The binder covers a largely helical surface of coatomer subunit epsilon from Rhabditida nematodes, where nonpolar side chains lie among polar ones. The target sequence may represent a single domain.

Target: MAKSGDIDMLFEVRNNFLLGAYQNSINEAQNVRLKSDEERLARDVYMYRAYIAQNKPSIALSEINASSAPPALVAVRRFAEYMANPANRSKIVEEVEAEFNGDIPNDDTVFLMSAIIYMREQNIDNALRLLHQSDSLECRAATVQCLLKLDRVDLAAKEVKKMQEIDEDSTVTQLALAWLNTALVSLC

Starting minibinder: NEEAKKALKNLIKILREFKVDIKNPDAILNFFSYRPYLPLMSEKQIKKVIKALYKEMGLEYKEEEE

A model of the two together, with the target as the first chain:
């Protein structure tokens, strides 16, 4: 076991993305040296999500080949399609529903990106059903947002506590804690 | 309300941990406006939170014209 070699090579890519510093996240993604396909896939997921957040979904549409890309990138590309043209959103929602009712890939990014589409469509119930299938901290953070949208601050607080038990110091956990406390202030 | 005061103190701590420029209300607005998944609060609701934060910190909050 190479414990001393377990460096989180994606920390800057992920952290900048989560804080909304999308150009910094993209720059870090382009400069980082990664040894595994798993790490390279995670980097690409953050990079294309950052481009979409910058209102540049066309980059994901042109660079991700839907017929050959891993399921995580196919899901990111679908979100890019959803964002690129509002006229196509009902078609994209039908694709998500068909996949959800059939053979949805068992992938944290697929669950997250599909849930985000449901969240933007105000279908919080289906978003929660997808998010429940993943234990990832990002899916838990999205669950917190869903619960706060439903005015279930009590349930959101329990979810944030679970995130703190998993990784109290993570950026995702601290963001979820901030969202919870913002909601608590707003109840005044 | 003691719950609200505790939440405000928690938010101040979080803002400092993330090194958000608390003297710039727009920096705080941007920090709380970012929701990678779902926008939870309107800009007006967030501005109310910022006003409460400044009151808790003893800072003067200048409201913008609307």
């Amino acid at each position: 076991m190479a414990k001393s070699g377990d460096i989180d090579m994606l920390f800057e890519v992920r952290n900048n993305f989560l804080l909304g510093a999308y150009q910094n996240s993209i720059n870090e993604a382009q400069n980082v040296r990664l040894k595994s396909d798993e790490e390279r896939l995670a980097r690409d997921v953050y990079m294309y999500r950052a481009y979409i957040a910058q209102n540049k979904p066309s980059i994901a549409l042109s660079e991700i080949n839907a017929s050959s890309a891993p399921p995580a990138l196919v899901a990111v590309r679908r979100f890019a399609e959803y964002m690129a043209n509002p006229a196509n959103r009902s078609k994209i929602v039908e694709e998500v529903e068909a996949e959800f009712n059939g053979d949805i890939p068992n992938d944290d990014t697929v669950f997250l990106m599909s849930a985000i589409i449901y969240m933007r469509e105000q279908n919080i119930d289906n978003a929660l059903r997808l998010l429940h299938q993943s234990d990832s901290l990002e899916c838990r953070a999205a669950t917190v947002q869903c619960l706060l949208k439903l005015d279930r601050v009590d349930l959101a607080a329990k979810e944030v506590k679970k995130m703190q038990e998993i990784d109290e110091d993570s950026t995702v956990t601290q963001l979820a804690l901030a969202w919870l406390n913002t909601a608590l202030v707003s109840l005044c | 309300n003691e719950e609200a005061k505790k939440a405000l103190k928690n938010l101040i701590k979080i803002l400092r941990e993330f090194k958000v420029d608390i003297k710039n209300p727009d920096a705080i607005l941007n920090f709380f406006s970012y929701r990678p998944y779902l926008p939870l609060m309107s800009e007006k609701q967030i501005k109310k939170v910022i006003k409460a934060l400044y009151k808790e910190m003893g800072l003067e909050y200048k409201e913008e014209e609307e």

Every structure and every verdict on binding here comes from computation, not measurement. Each variant makes one edit to the incumbent, the best binder so far, and is compared with it.

## Variant 1: position 32

Is changing phenylalanine 32 to leucine a predicted improvement over the starting binder?

Result: Yes, a large one, and this variant becomes the incumbent. In the binder's second helix, Phe32 only grazes target Ala178 and Thr182. Leu32 grazes these and Trp179, while binder Tyr37 gains packing against target Glu138. Leucine may fit more easily, but such light contacts hardly explain the size of the gain.

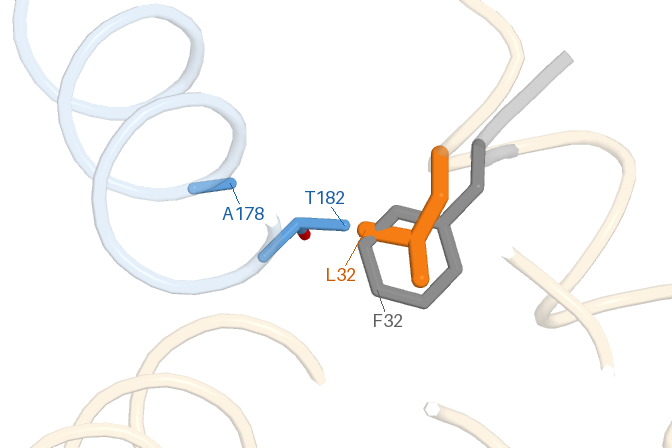
Phenylalanine 32 to leucine near target Ala178 and Thr182, with the old side chain gray, the new one orange and target residues blue. In every panel, a dashed line is a polar contact in that particular model; a bond that most other predictions lack is treated as absent in the text.

## Variant 2: position 38

Does changing leucine 38 to glutamate make a better or a worse binder in the model?

Result: A worse binder. From a binder loop, Leu38 rests against target Met119 and Arg120. Glu38 only brushes these and target Gln122, Gln145 and Lys149. The nearby positive charges apparently cannot compensate for lost nonpolar packing.

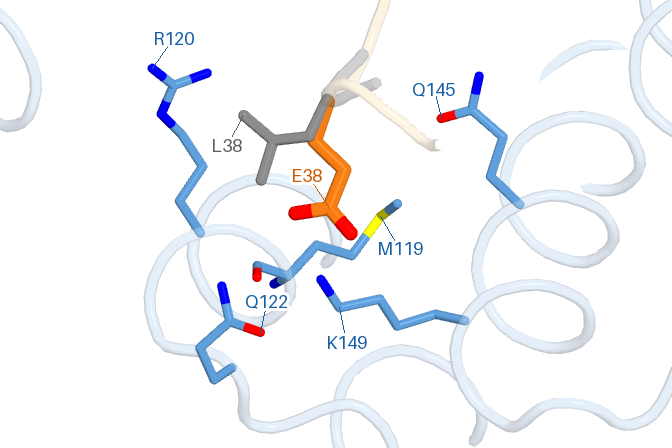
Leucine 38 to glutamate, with target Met119, Arg120, Gln122, Gln145 and Lys149.

## Variant 3: position 31

True or false: changing phenylalanine 31 to histidine strengthens predicted binding.

Result: False; it weakens. Phe31, in the binder's second helix, lies against target Leu175, whereas His31 merely skims target Leu19 and Leu175. Binder Phe18 picks up contact with Leu175, but a smaller, polar ring seems a poor partner for these leucines.

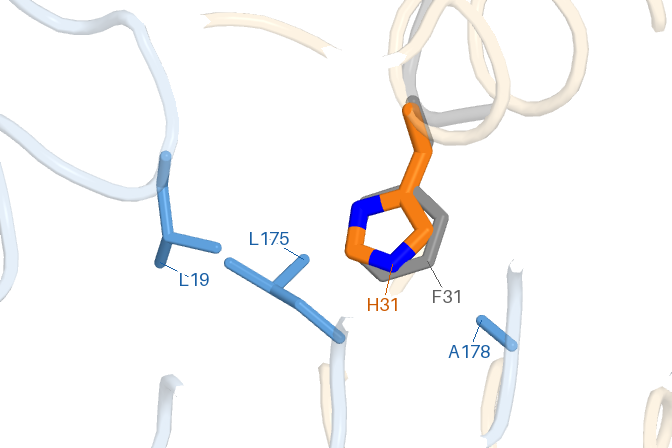
Phenylalanine 31 to histidine, with target Leu19, Leu175 and Ala178.

## Variant 4: position 18

Consider phenylalanine 18 to alanine. Does it raise, lower or preserve predicted binding?

Result: It lowers it. Phe18, in the binder's first helix, nestles against target Leu19, Thr171 and Gln174; Ala18 scarcely reaches Leu19 and Gln174. Binder Ile14 and Phe31 gain contacts, while Tyr37 loses its packing against target Glu138. A methyl group probably leaves too much space unfilled.

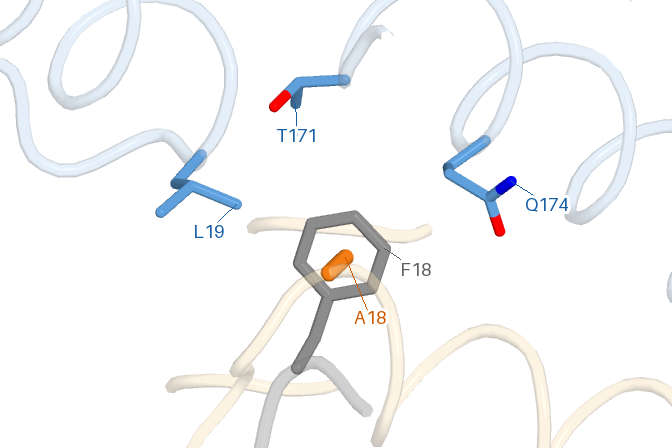
Phenylalanine 18 to alanine, with target Leu19, Thr171 and Gln174.

## Variant 5: position 11

Would changing leucine 11 to threonine be preferred for engaging the target?

Result: No, the incumbent is predicted to bind far better. Leu11, in the first helix, sits against target Ala178 and Asn181, while Thr11 keeps only a glancing contact with Asn181. Binder Asn10 also loses its hydrogen bond and packing with Asn181. The shorter, polar side chain likely loosens this stretch of helix from the target.

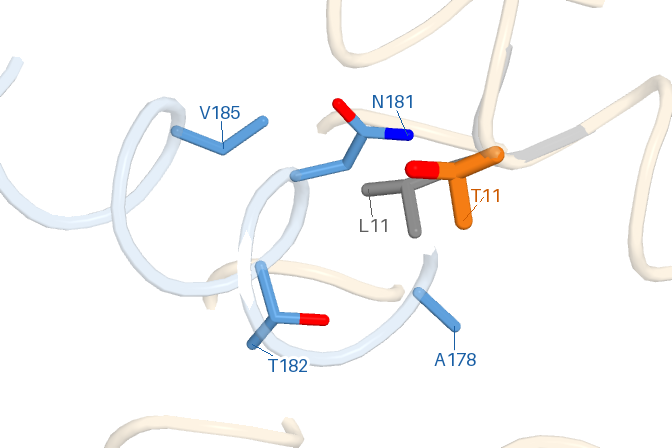
Leucine 11 to threonine, with target Ala178, Asn181, Thr182 and Val185.

## Variant 6: position 34

Is tyrosine 34 to phenylalanine an edit I would regret ordering?

Result: Probably; predicted binding gets worse. In the incumbent's model, loop residue Tyr34 lightly touches target Gln145 and Trp179. Phe34, lacking the hydroxyl, settles instead against target Leu19, Gly20 and Tyr22. The ring makes closer contact, so packing does not explain the decline.

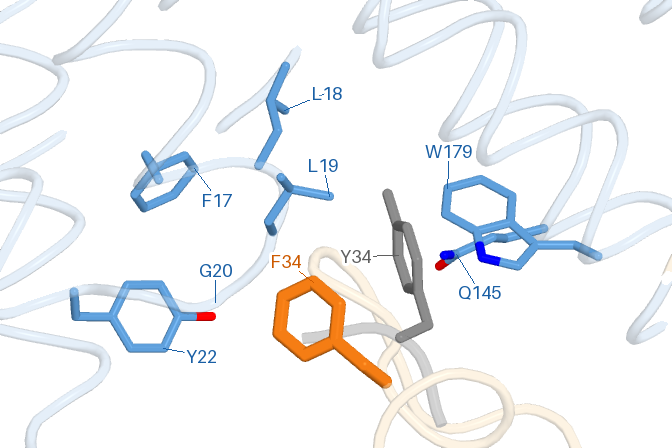
Tyrosine 34 to phenylalanine, with target residues including Leu19, Gly20, Tyr22, Gln145 and Trp179.

## Variant 7: position 14

Is changing isoleucine 14 to methionine an improvement over the incumbent?

Result: No, it is a large step backward in predicted binding. Ile14, in the first helix, meets target Leu177 and Ala178. Met14 keeps both and adds Gln174, and binder Val49 gains target Ser186. However, binder Asn10 loses its hydrogen bond and packing with target Asn181, and binder Phe18 loses target Thr171. The longer side chain may unseat its neighbors.

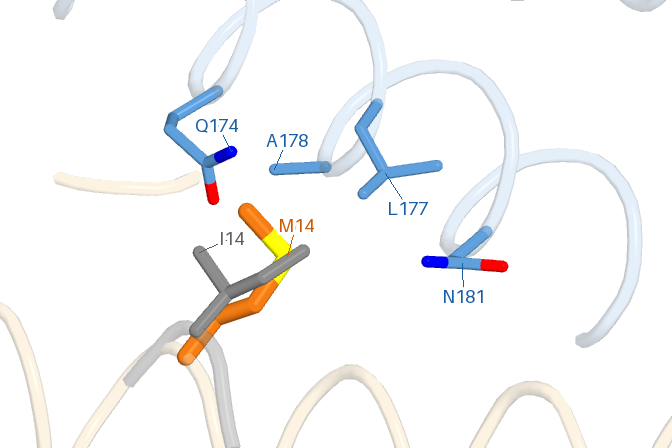
Isoleucine 14 to methionine, with target Gln174, Leu177, Ala178 and Asn181.

## Variant 8: position 17

Does changing glutamate 17 to aspartate make a better or a worse binder?

Result: Neither; predicted binding stays comparable, and the incumbent stays. Neither side chain makes lasting contact with the target from this spot on the first helix, so shortening it while keeping its charge plausibly matters little.

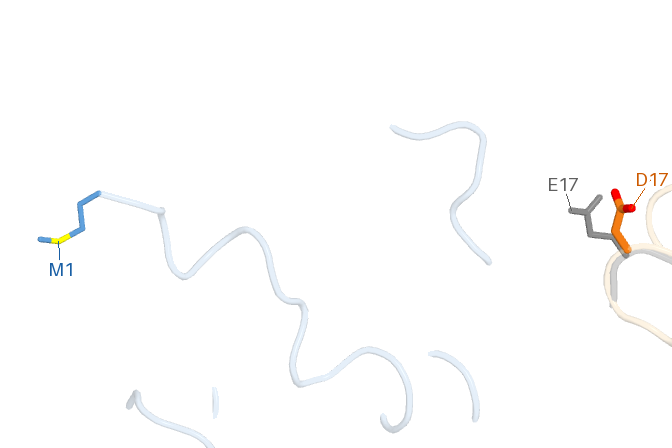
Glutamate 17 to aspartate, with target Met1.

## Variant 9: position 18

True or false: changing phenylalanine 18 to leucine strengthens predicted binding.

Result: False; it is essentially unchanged, and Phe18 stays. Leu18 preserves the packing against target Leu19, Thr171 and Gln174. The shifts elsewhere match those seen with alanine, which suggests that the difference lies at position 18 itself: it needs nonpolar bulk, though not necessarily a ring.

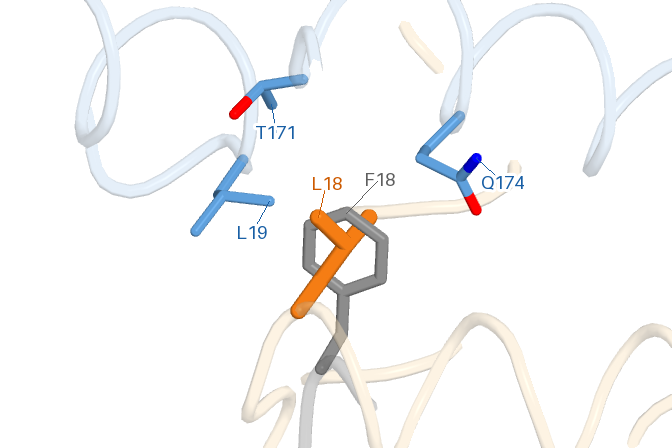
Phenylalanine 18 to leucine, with target Leu19, Thr171 and Gln174.

## Variant 10: position 10

Consider asparagine 10 to valine. Does it raise, lower or preserve predicted binding?

Result: It raises it, and this variant, which also carries Leu32, becomes the incumbent. Asn10, in the first helix, packs against and hydrogen-bonds to target Asn181. Val10 gives up the bond but keeps the packing and adds target Leu177. Covering that leucine seems worth more than the polar link, so losing the bond alone is unlikely to explain variants 5 and 7.

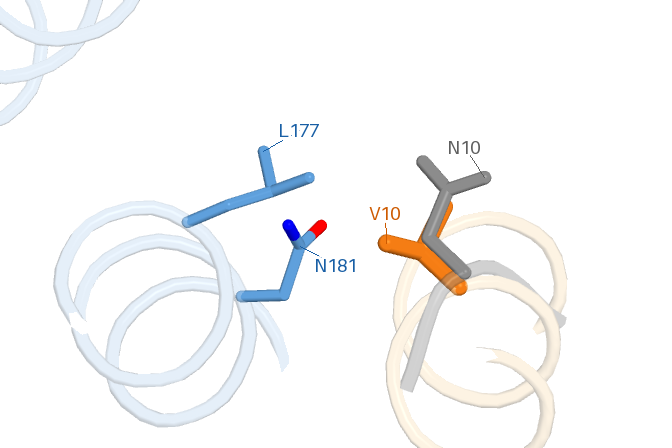
Asparagine 10 to valine, with target Leu177 and Asn181.

## Variant 11: position 7

Would changing alanine 7 to isoleucine be preferred for engaging the target?

Result: No, the incumbent is expected to bind better. Ala7, in the first helix, fits against target Asn181 and Leu184. Ile7 keeps those and reaches Val185, but its branched bulk may crowd a spot where the helices approach closely.

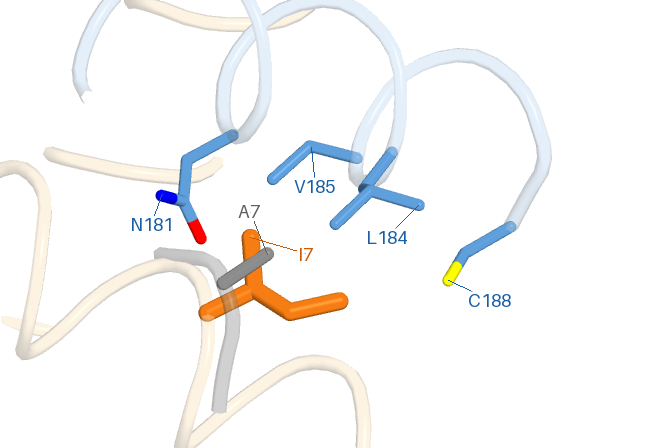
Alanine 7 to isoleucine, with target Asn181, Leu184, Val185 and Cys188.

## Variant 12: position 4

Is alanine 4 to lysine an edit I would regret ordering?

Result: Not really; predicted binding is about the same, and Ala4 stays. Near the start of the first helix, Ala4 contacts target Cys188, and Lys4 adds Val185. This edge of the interface probably has room for a long side chain to keep its charge in water.

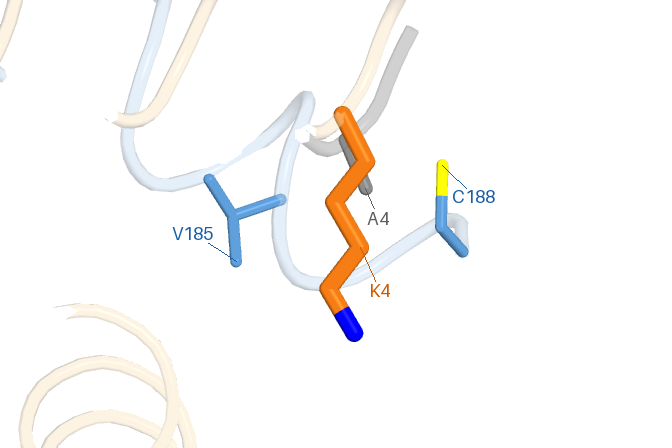
Alanine 4 to lysine, with target Val185 and Cys188.

## Variant 13: position 31

Is changing phenylalanine 31 to leucine a predicted improvement over the incumbent?

Result: No, it is a step backward. Leu31 still lies against target Leu175, which binder Phe18 now contacts too, so no lost partner explains the drop. Since histidine also falls short, the position seems to favor a large nonpolar ring.

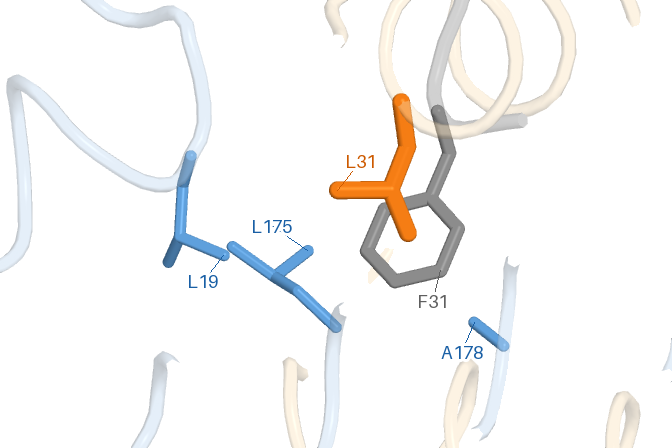
Phenylalanine 31 to leucine, with target Leu19, Leu175 and Ala178.

## Variant 14: position 1

Does changing asparagine 1 to serine make a better or a worse binder?

Result: Neither; it is comparable in the model, and Asn1 stays. Asn1 leans on target Cys188, which Ser1 only brushes. Both partners are loop residues at the ends of their chains, and their contact likely contributes little.

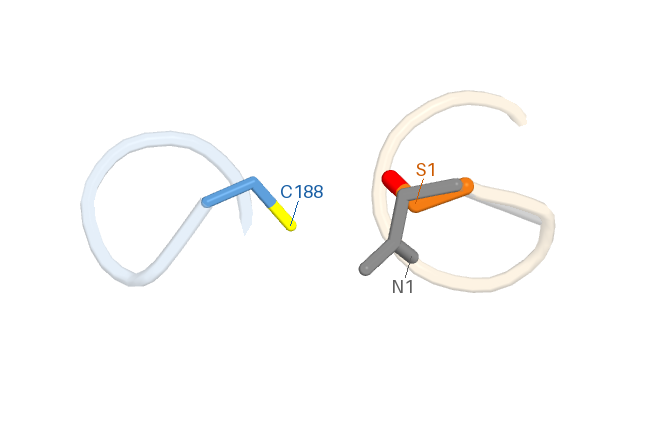
Asparagine 1 to serine, with target Cys188.

## Variant 15: position 34

True or false: with Val10 in place, changing tyrosine 34 to phenylalanine strengthens predicted binding.

Result: False; it is essentially unchanged, and Tyr34 stays. Here Tyr34 rests against target Gly20 and Tyr22 and hydrogen-bonds to the latter. Phe34 loses that bond but adds packing with target Leu18 and Leu19 and a backbone hydrogen bond to Trp179, which binder Pro36 now contacts too. These gains may offset the loss. The same edit is harmful in variant 6, so its effect seems to depend on how the loop sits.

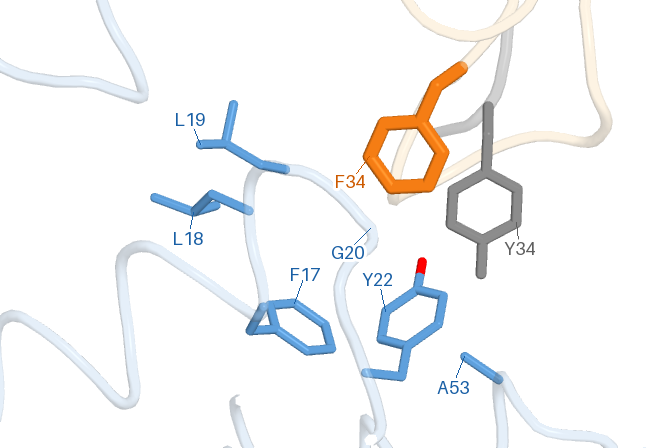
Tyrosine 34 to phenylalanine, with target residues including Leu18, Leu19, Gly20 and Tyr22.

## Variant 16: position 32

Consider leucine 32 to phenylalanine. Does it raise, lower or preserve predicted binding?

Result: It lowers it. Leu32 grazes target Ala178, Trp179 and Thr182, while Phe32 grazes only Thr182, and binder Tyr34 loses its packing against target Tyr22. This agrees with variant 1 and hints that leucine helps by letting the adjacent loop settle.

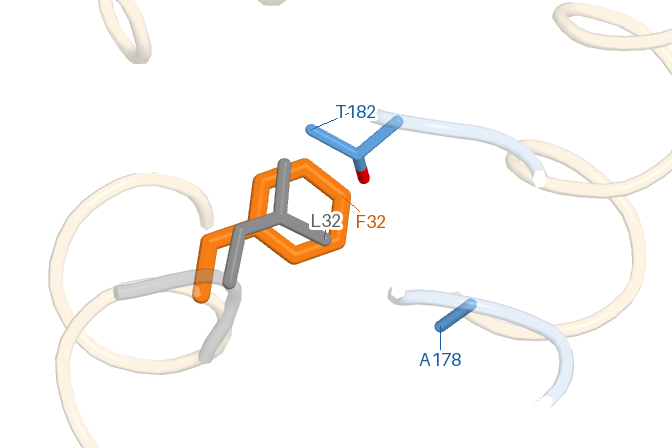
Leucine 32 to phenylalanine, with target Ala178 and Thr182.

## The final design

The best design is variant 10, combining phenylalanine 32 to leucine with asparagine 10 to valine. It is predicted to bind far better than the start, and its interface is modelled with confidence.

Final sequence: NEEAKKALKVLIKILREFKVDIKNPDAILNFLSYRPYLPLMSEKQIKKVIKALYKEMGLEYKEEEE

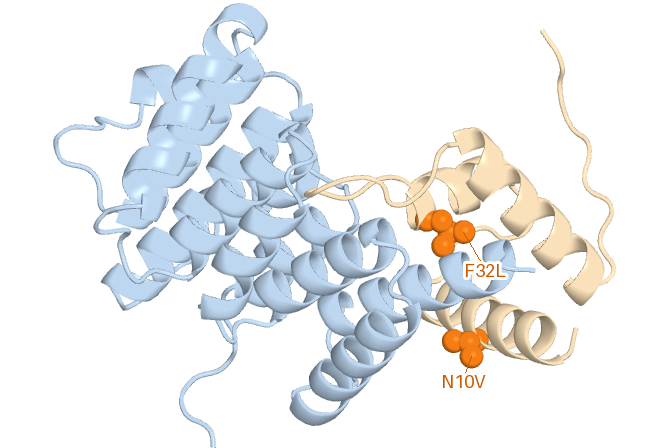
The final complex, with the target pale blue, the binder pale orange and side chains that differ from the start as orange spheres.

## What this target wants

The predictions favor a closely fitted nonpolar face on the binder's first helix, set against the target helix from Thr171 to Val185. That means a small Ala7, Val10 covering target Leu177, Leu11 and Ile14 over target Ala178, and phenylalanine or leucine at 18. In the second helix, they favor Phe31 against target Leu175, and leucine at 32.

In the binder's loop, they favor Leu38 against target Met119, with tyrosine the safer choice at 34. Binder Tyr37 packs extensively and hydrogen-bonds to target Glu138, though no variant tests it. Binder positions 1, 4 and 17 tolerate the edits tried.

The predictions argue against the polar replacements tried at 11, 31 and 38, leucine at 31, alanine at 18, and longer or bulkier side chains at 7, 14 and 32. Reaching more target residues is no guarantee of a better fit.